# Side-chain swaps in a minibinder against an outer membrane beta-barrel protein

The target is an outer membrane beta-barrel protein from Mucilaginibacter sp.

Target sequence: MKHFYKLGIFLFFIPFFTSGQTNTDYDKHNFYLGAALNATTTSSSSASPFYGSGGRPYTSYLPALSFGISVPADPNTGKLVFRGELLVSLAKYSSLYQNKVYPYIGVRASYNELGISFTPQVIYNFYNADNFKFYGGIGIALANSFYSNVNYGSQDPNTPFLGDNNYDFVQFDTRGLLKAGIQLHKKWEVYFNYLTSGGTTNRGYFQLNKTNKQVGINYIF

Starting binder: MDFYDIVIEFLEEILKELKDLRKYYKKNPDDEENKIRIAGSTIGIQIVKLAIKAVKKQQKRSKKQ

Backbone model:
């Protein structure tokens, strides 16, 4: 039985081998390659009767690479576009959980992540001129952490964390995407992405909610 | 009509257009570009349906406050 995201990846790679790929002047399907700055903002919450969330929202800024396909829905109008996008990204994020009675007693969790996501999208061109487009979009990101590491520590640096404190893991998550961007001369895009927090779940009673904001540039060929 | 109603109406129009486009592509399902567009519109319909659902849920929350 195939996993859902493996089927989605397969469906989007089939068009790579079609003959007759044309430039953007004919508005057939196009491929693009890009890079983005990926901002990961986290906040923690707790369902524990003994520990509450103690940390402030934390933001890290790390790179991402994108590769995708754009398929005009109707080349005569150019209003709607279907996209399939792979994104390889780095993220750091953290959480802090403190004892509700003795707030100096607490656990820090620090995460490092190498992720891959597949994000089908629907793009709407609000303004569409020969050398300039302004667009918005929505999508669903199917995100898989290819490699994630968590390191646990005591909130007090002088108190050792008892037990194993370093773990590797894999995580799958589904997130909403909101996009806005401009296209210049049918070759370059500058865009902003907002990725929702889809009710992220950590371990047991401790939750980490993360959101991502991305600013990037794509080259269309 | 509130802001959420405007967004929902816009998404419903997009949903209708996607469904009509998908029917149009299926008239020539052996065309290579139409195969890609069928896949895109099928996934796009689900994306827009989920977006409508999310906006309606947010609208209900705002009315309770």
């Amino acid at each position: 039985m195939k996993h859902f995201y493996k089927l989605g990846i397969f469906l989007f790679f089939i068009p790579f081998f079609t003959s007759g790929q044309t430039n953007t002047d004919y508005d057939k399907h196009n491929f693009y390659l890009g890079a983005a700055l990926n901002a990961t903002t986290t906040s923690s919450s707790s369902a524990s009767p003994f520990y509450g969330s103690g940390g402030r929202p934390y933001t890290s800024y790390l790179p991402a690479l994108s590769f995708g396909i754009s398929v005009p829905a109707d080349p005569n109008t150019g209003k709607l576009v279907f996209r399939g996008e792979l994104l390889v990204s780095l993220a750091k994020y953290s959480s802090l959980y403190q004892n509700k009675v003795y707030p100096y007693i607490g656990v820090r969790a620090s995460y490092n992540e190498l992720g891959i996501s597949f994000t089908p999208q629907v793009i709407y061109n609000f303004y569409n001129a020969d050398n300039f487009k302004f667009y918005g979009g929505i999508g669903i990101a199917l995100a898989n952490s290819f490699y994630s590491n968590v390191n646990y520590g005591s909130q007090d640096p002088n108190t050792p964390f008892l037990g194993d404190n370093n773990y590797d893991f894999v995580q799958f998550d589904t997130r909403g995407l909101l996009k806005a961007g401009i296209q210049l001369h049918k070759k370059w895009e500058v865009y902003f992405n907002y990725l929702t927090s889809g009710g992220t779940t950590n371990r047991g009673y401790f939750q980490l909610n993360k959101t991502n904001k991305q600013v990037g540039i794509n080259y269309i060929f | 009509m509130d802001f959420y109603d405007i967004v929902i109406e816009f998404l419903e129009e997009i949903l209708k257009e996607l469904k009509d486009l998908r029917k149009y592509y299926k008239k020539n399902p052996d065309d290579e570009e139409n195969k890609i567009r069928i896949a895109g519109s099928t996934i796009g319909i689900q994306i827009v349906k989920l977006a409508i659902k999310a906006v309606k849920k947010q609208q209900k929350r705002s009315k309770k406050q």

All structures and outcomes here were computed by a structural model, so they are plausible predictions that no measurement has verified.

## Round 1

The binder received L11M + S41F + L50I. L11, in its first helix, had grazed target I138; in its second helix, S41 had rested against target F82 and L50 had brushed target I140.

The result was a large predicted loss, and the starting design remained the incumbent. The model could not place the variant reliably. A phenyl ring may have been too bulky for the space serine occupied beside target F82.

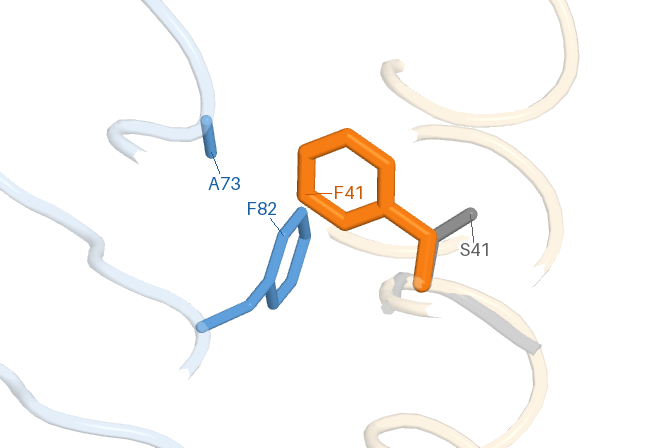
S41F overlaid on the incumbent's pose near target A73 and F82, with the old side chain gray, the new one orange and target residues blue. Each close-up shows one of several predicted models, with close polar atoms joined by dashes; the text follows the consensus of the predictions, so the two can differ.

## Round 2

Next came L18F + G40Y + L50D. Binder L18 had packed against target F82, G40 had just reached that same ring, and L50 had lightly touched target I140.

This variant ranked far worse and was dropped. No dependable pose emerged. Two added aromatic rings could have crowded target F82, while aspartate would have put a charge beside a greasy side chain.

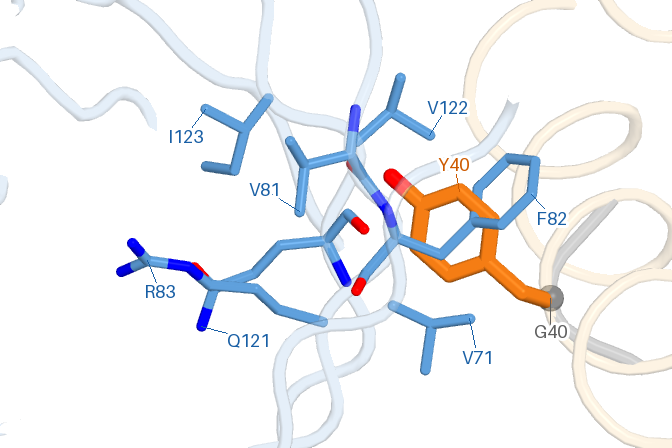
G40Y overlaid on the incumbent's pose, with target residues including V71, F82 and V122.

## Round 3

In L21M + E33M + R37Q, binder L21 had skimmed target A73 and L80. E33 had hydrogen-bonded to both the side chain and backbone of target H29, and R37 to the backbone of target P72.

The swaps were predicted to diminish binding sharply and were discarded. With the pose uncertain, a likely explanation was weaker anchoring to the target's loops: methionine cannot replace glutamate's hydrogen bonds, and glutamine is shorter than arginine.

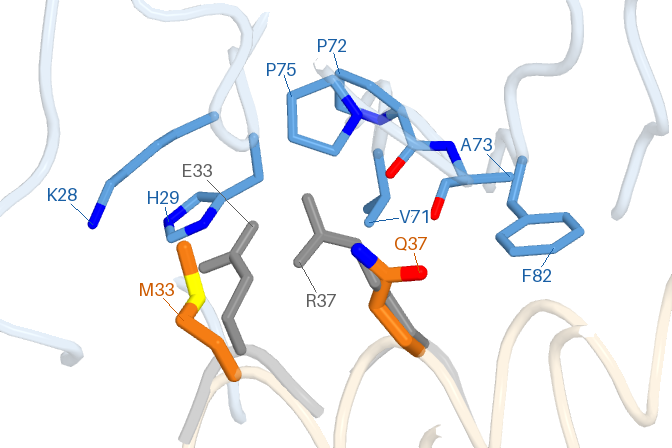
R37Q and E33M overlaid on the incumbent's pose, near target H29, P72 and A73.

## Round 4

This round tried F10W + L11N + E32D. Binder F10 had lain against target Y124, L11 had grazed target I138, and E32 had made no lasting contact.

The design ranked worse, so the incumbent stayed. W10 had no steady partner, N11 still brushed target I138, and D32 remained off the interface. Losing the aromatic contact probably mattered, although a polar residue at position 11 could also have loosened the binder's own packing.

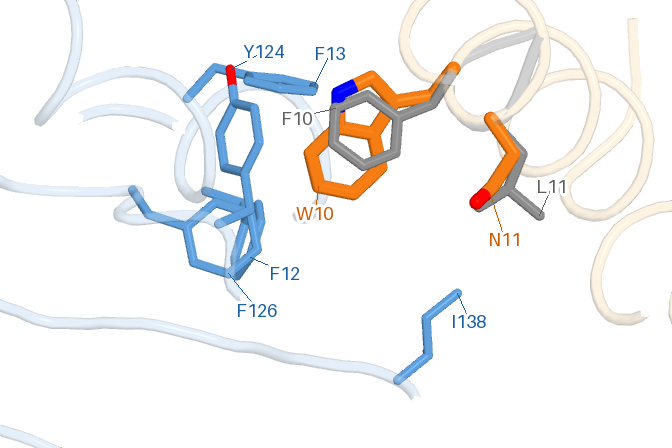
F10W and L11N near target Y124, F126 and I138, with the old binder laid onto the new pose.

## Round 5

F10E + E17G + L18A altered the binder's first helix, where F10 had packed against target Y124, E17 against target L80 and L18 against target F82.

The combination was predicted to destabilize the complex severely and was set aside. It had no trustworthy pose. The swaps plausibly stripped away much of this helix's nonpolar contact surface, and glycine also tends to weaken helices.

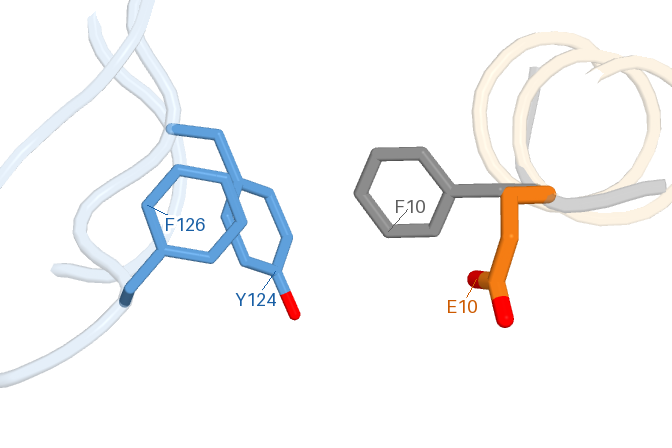
F10E overlaid on the incumbent's pose beside target Y124 and F126.

## Round 6

The swaps were D5E + E13D + G44S. Binder D5 and E13 had no regular target partners, while G44, in the second helix, had only just touched target V122.

The variant brought a predicted gain and became the incumbent, carrying all three swaps forward. S44 packed against target F82 and V122, whereas E5 and D13 stayed clear of the target. Serine may have filled a small gap and steadied the helix, though its contribution was not tested alone.

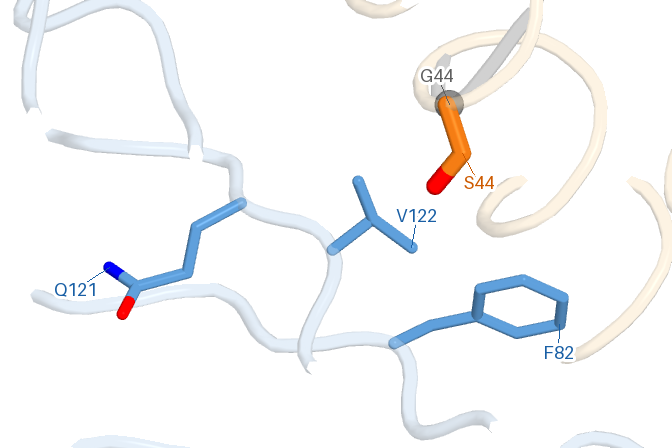
G44S beside target F82, Q121 and V122.

## Round 7

L21V + R37K + I43Q followed. Binder L21 had brushed target A73 and L80, R37 had hydrogen-bonded to the backbone of target P72, and I43 had rested on target P120.

A large predicted loss left the incumbent in place. V21 packed against target A73, K37 bonded to the backbones of target D27 and P72, and Q43 still met target P120. Binder L18 gained contact with target L80, while binder Y25 lost target F82. These contacts did not readily explain so large a drop, though polar glutamine may suit a proline ring less well than isoleucine does.

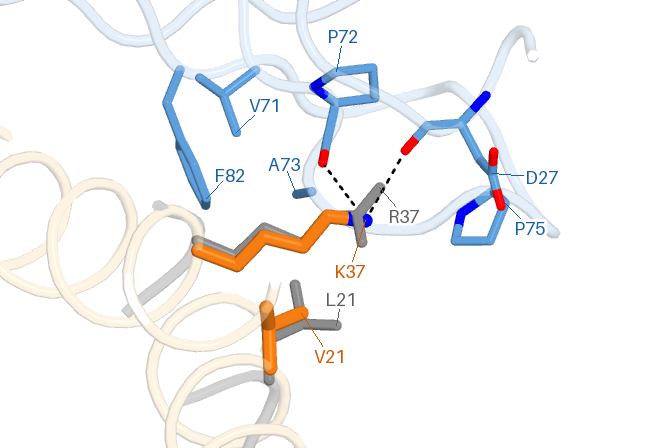
R37K and L21V near target D27, P72 and A73, with the old binder laid onto the new pose.

## Round 8

E33K + R37Y + I43T changed the binder's second helix. E33 had packed against target K28 and H29 and hydrogen-bonded to the latter; R37 had bonded to the backbone of target P72, and I43 had covered target P120.

The variant ranked far below the incumbent and was abandoned. Its placement was unresolved. Reversing the charge beside target K28 may have caused repulsion, and tyrosine lacks arginine's flexible reach toward backbone carbonyls.

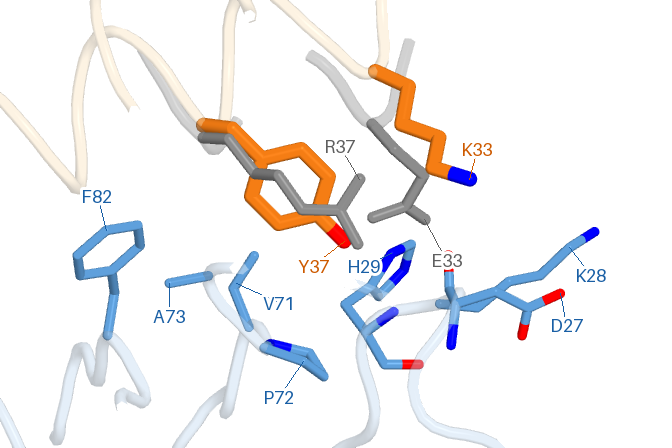
R37Y and E33K overlaid on the incumbent's pose, near target K28, H29 and P72.

## Round 9

The binder next took S41V + I43F + I47K. S41 had touched target F82, I43 had met target P120, and I47 had nestled among target P120, Q121, I138 and G139.

Predicted binding was greatly diminished, and nothing was kept. No convincing pose formed. Lysine would have brought a charge into a mostly nonpolar strand patch, and the larger residues at 41 and 43 may have fitted poorly.

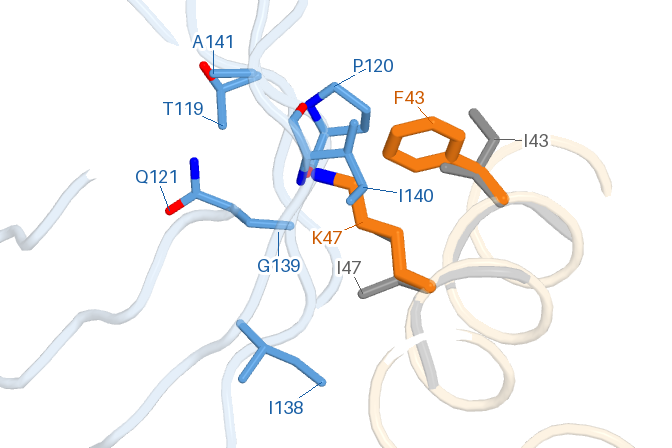
I47K and I43F overlaid on the incumbent's pose, near target P120, I138 and G139.

## Round 10

In E17K + Y25D + I47M, binder E17 had leaned on target L80. Y25 had hydrogen-bonded to the backbone of target A73 and packed against target F82, while I47 had occupied the patch around target P120 and I138.

This too was a heavy predicted loss, and was rejected. The model settled on no clear pose. Aspartate probably could not span tyrosine's two contacts, and flexible methionine may have matched the patch less well than branched isoleucine.

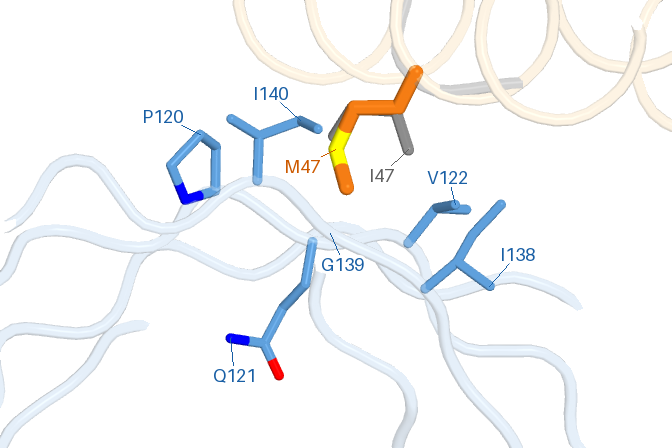
I47M overlaid on the incumbent's pose, near target P120, Q121 and I138.

## Round 11

I14A + L18R + S44D involved both binder helices. I14 had packed against target Y124, L18 against target F82, and S44 against target F82 and V122.

The incumbent held, as the variant ranked far worse. Its pose could not be trusted. Two charges beside target F82 would likely be costly to bury, and alanine offered target Y124 less surface.

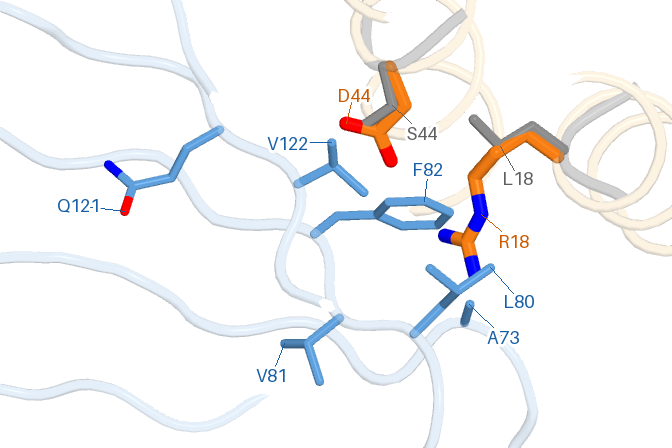
S44D and L18R overlaid on the incumbent's pose, near target L80, F82 and V122.

## Round 12

The next set was I36Q + S44N + I47T. Binder I36 had lain against target H29 and V71, S44 against target F82 and V122, and I47 against the patch around target P120 and I138.

The complex was predicted to be strongly destabilized, so the set was dropped. No reliable arrangement appeared. Glutamine and threonine may have been too polar for their greasy neighbors, and asparagine too large for serine's niche.

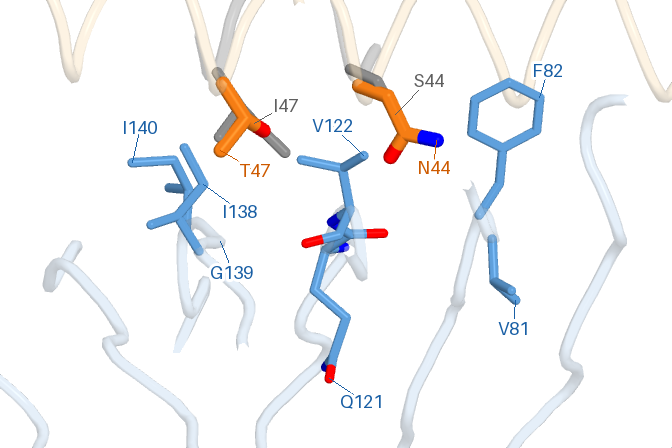
I47T and S44N overlaid on the incumbent's pose, near target F82, V122 and I138.

## Round 13

With L21F + K26E + S44G, position 44 returned to glycine. Binder L21 had grazed target A73 and L80, K26 had lacked a steady partner, and S44 had packed against target F82 and V122.

The design ranked much worse and was not retained. Its pose was doubtful. Glycine would have given up serine's packing, but the starting design had docked with it, suggesting that another swap, perhaps bulky F21, contributed.

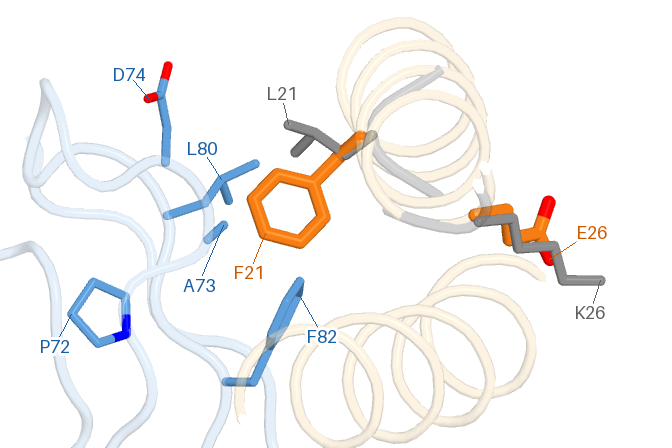
L21F and K26E overlaid on the incumbent's pose, near target A73, L80 and F82.

## Round 14

F10W + I14L + L21P lay along the binder's first helix. F10 had packed against target Y124 and F126, I14 against target Y124, and L21 had skimmed target A73 and L80.

The predicted loss was large, and the incumbent stood. W10 and P21 had no stable contacts, and L14 only brushed target L80 and Y124. The pose shifted: binder E17 lost target L80, binder Y25 lost target F82, and binder I47 traded target Q121 for I140. Proline probably distorted the helix, while tryptophan again failed to replace phenylalanine's contacts.

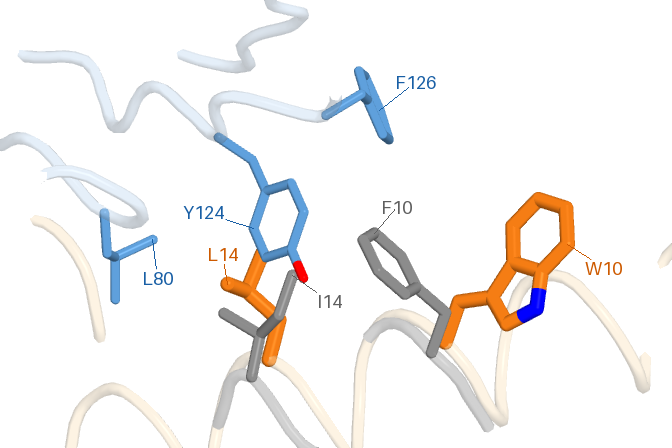
I14L and F10W beside target L80, Y124 and F126.

## Round 15

V7A + K26E + N28H changed two residues in the binder's first helix and one in its connecting loop. None had touched the target consistently.

The swaps were predicted to boost binding, and all were carried forward. The new side chains also stayed off the target, so their contacts did not explain the gain; alanine's preference for helices may have helped. The presence of K26E here suggested that it was not the main problem in round 13.

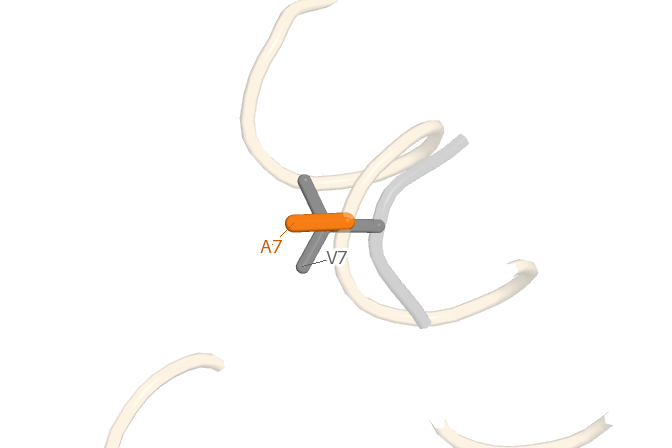
V7A, with no target residue close enough to be drawn.

## What this target wants from a binder

The best design carried D5E + V7A + E13D + K26E + N28H + G44S and ranked far better than the start, with a confidently predicted interface.

Final binder: MDFYEIAIEFLEDILKELKDLRKYYEKHPDDEENKIRIAGSTISIQIVKLAIKAVKKQQKRSKKQ

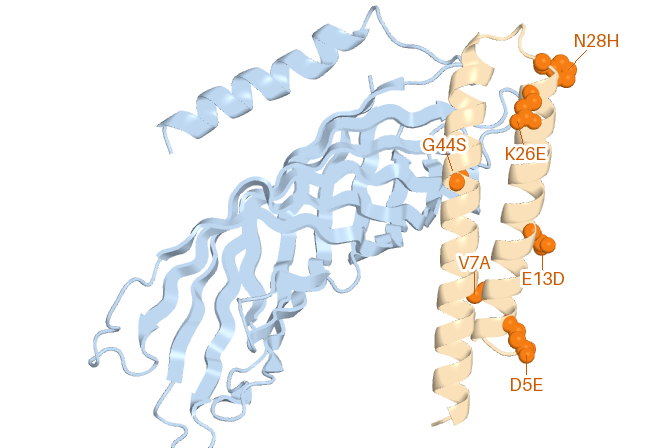
The whole final complex, with the target pale blue, the binder pale orange and side chains that differ from the start as orange spheres.

The predictions favored nonpolar side chains against the target's strands. Binder F10 covered target Y124 and F126, with binder I14 also on Y124. Binder I43, I47 and L50 lined the patch running across target P120, I138 and I140. Target F82 was the hub, met by binder L18, Y25, R37, S41 and S44, and small residues appeared to suit binder positions 40, 41 and 44.

At the target's loops, the predictions favored long polar side chains. Binder E33 hydrogen-bonded to target H29, and binder R37 to the backbones of target D27 and P72. Binder Y25 bonded to the backbone of target A73, and binder E17 formed a salt bridge with target K79. Nearby, binder I36 added nonpolar packing against target V71.

Because swaps always came in groups, the cautions are inferences. The predictions favored keeping those loop bonds and avoiding extra bulk or new charges around target F82, polar replacements for the binder's interface isoleucines, tryptophan at binder position 10, and proline or new glycines within its helices.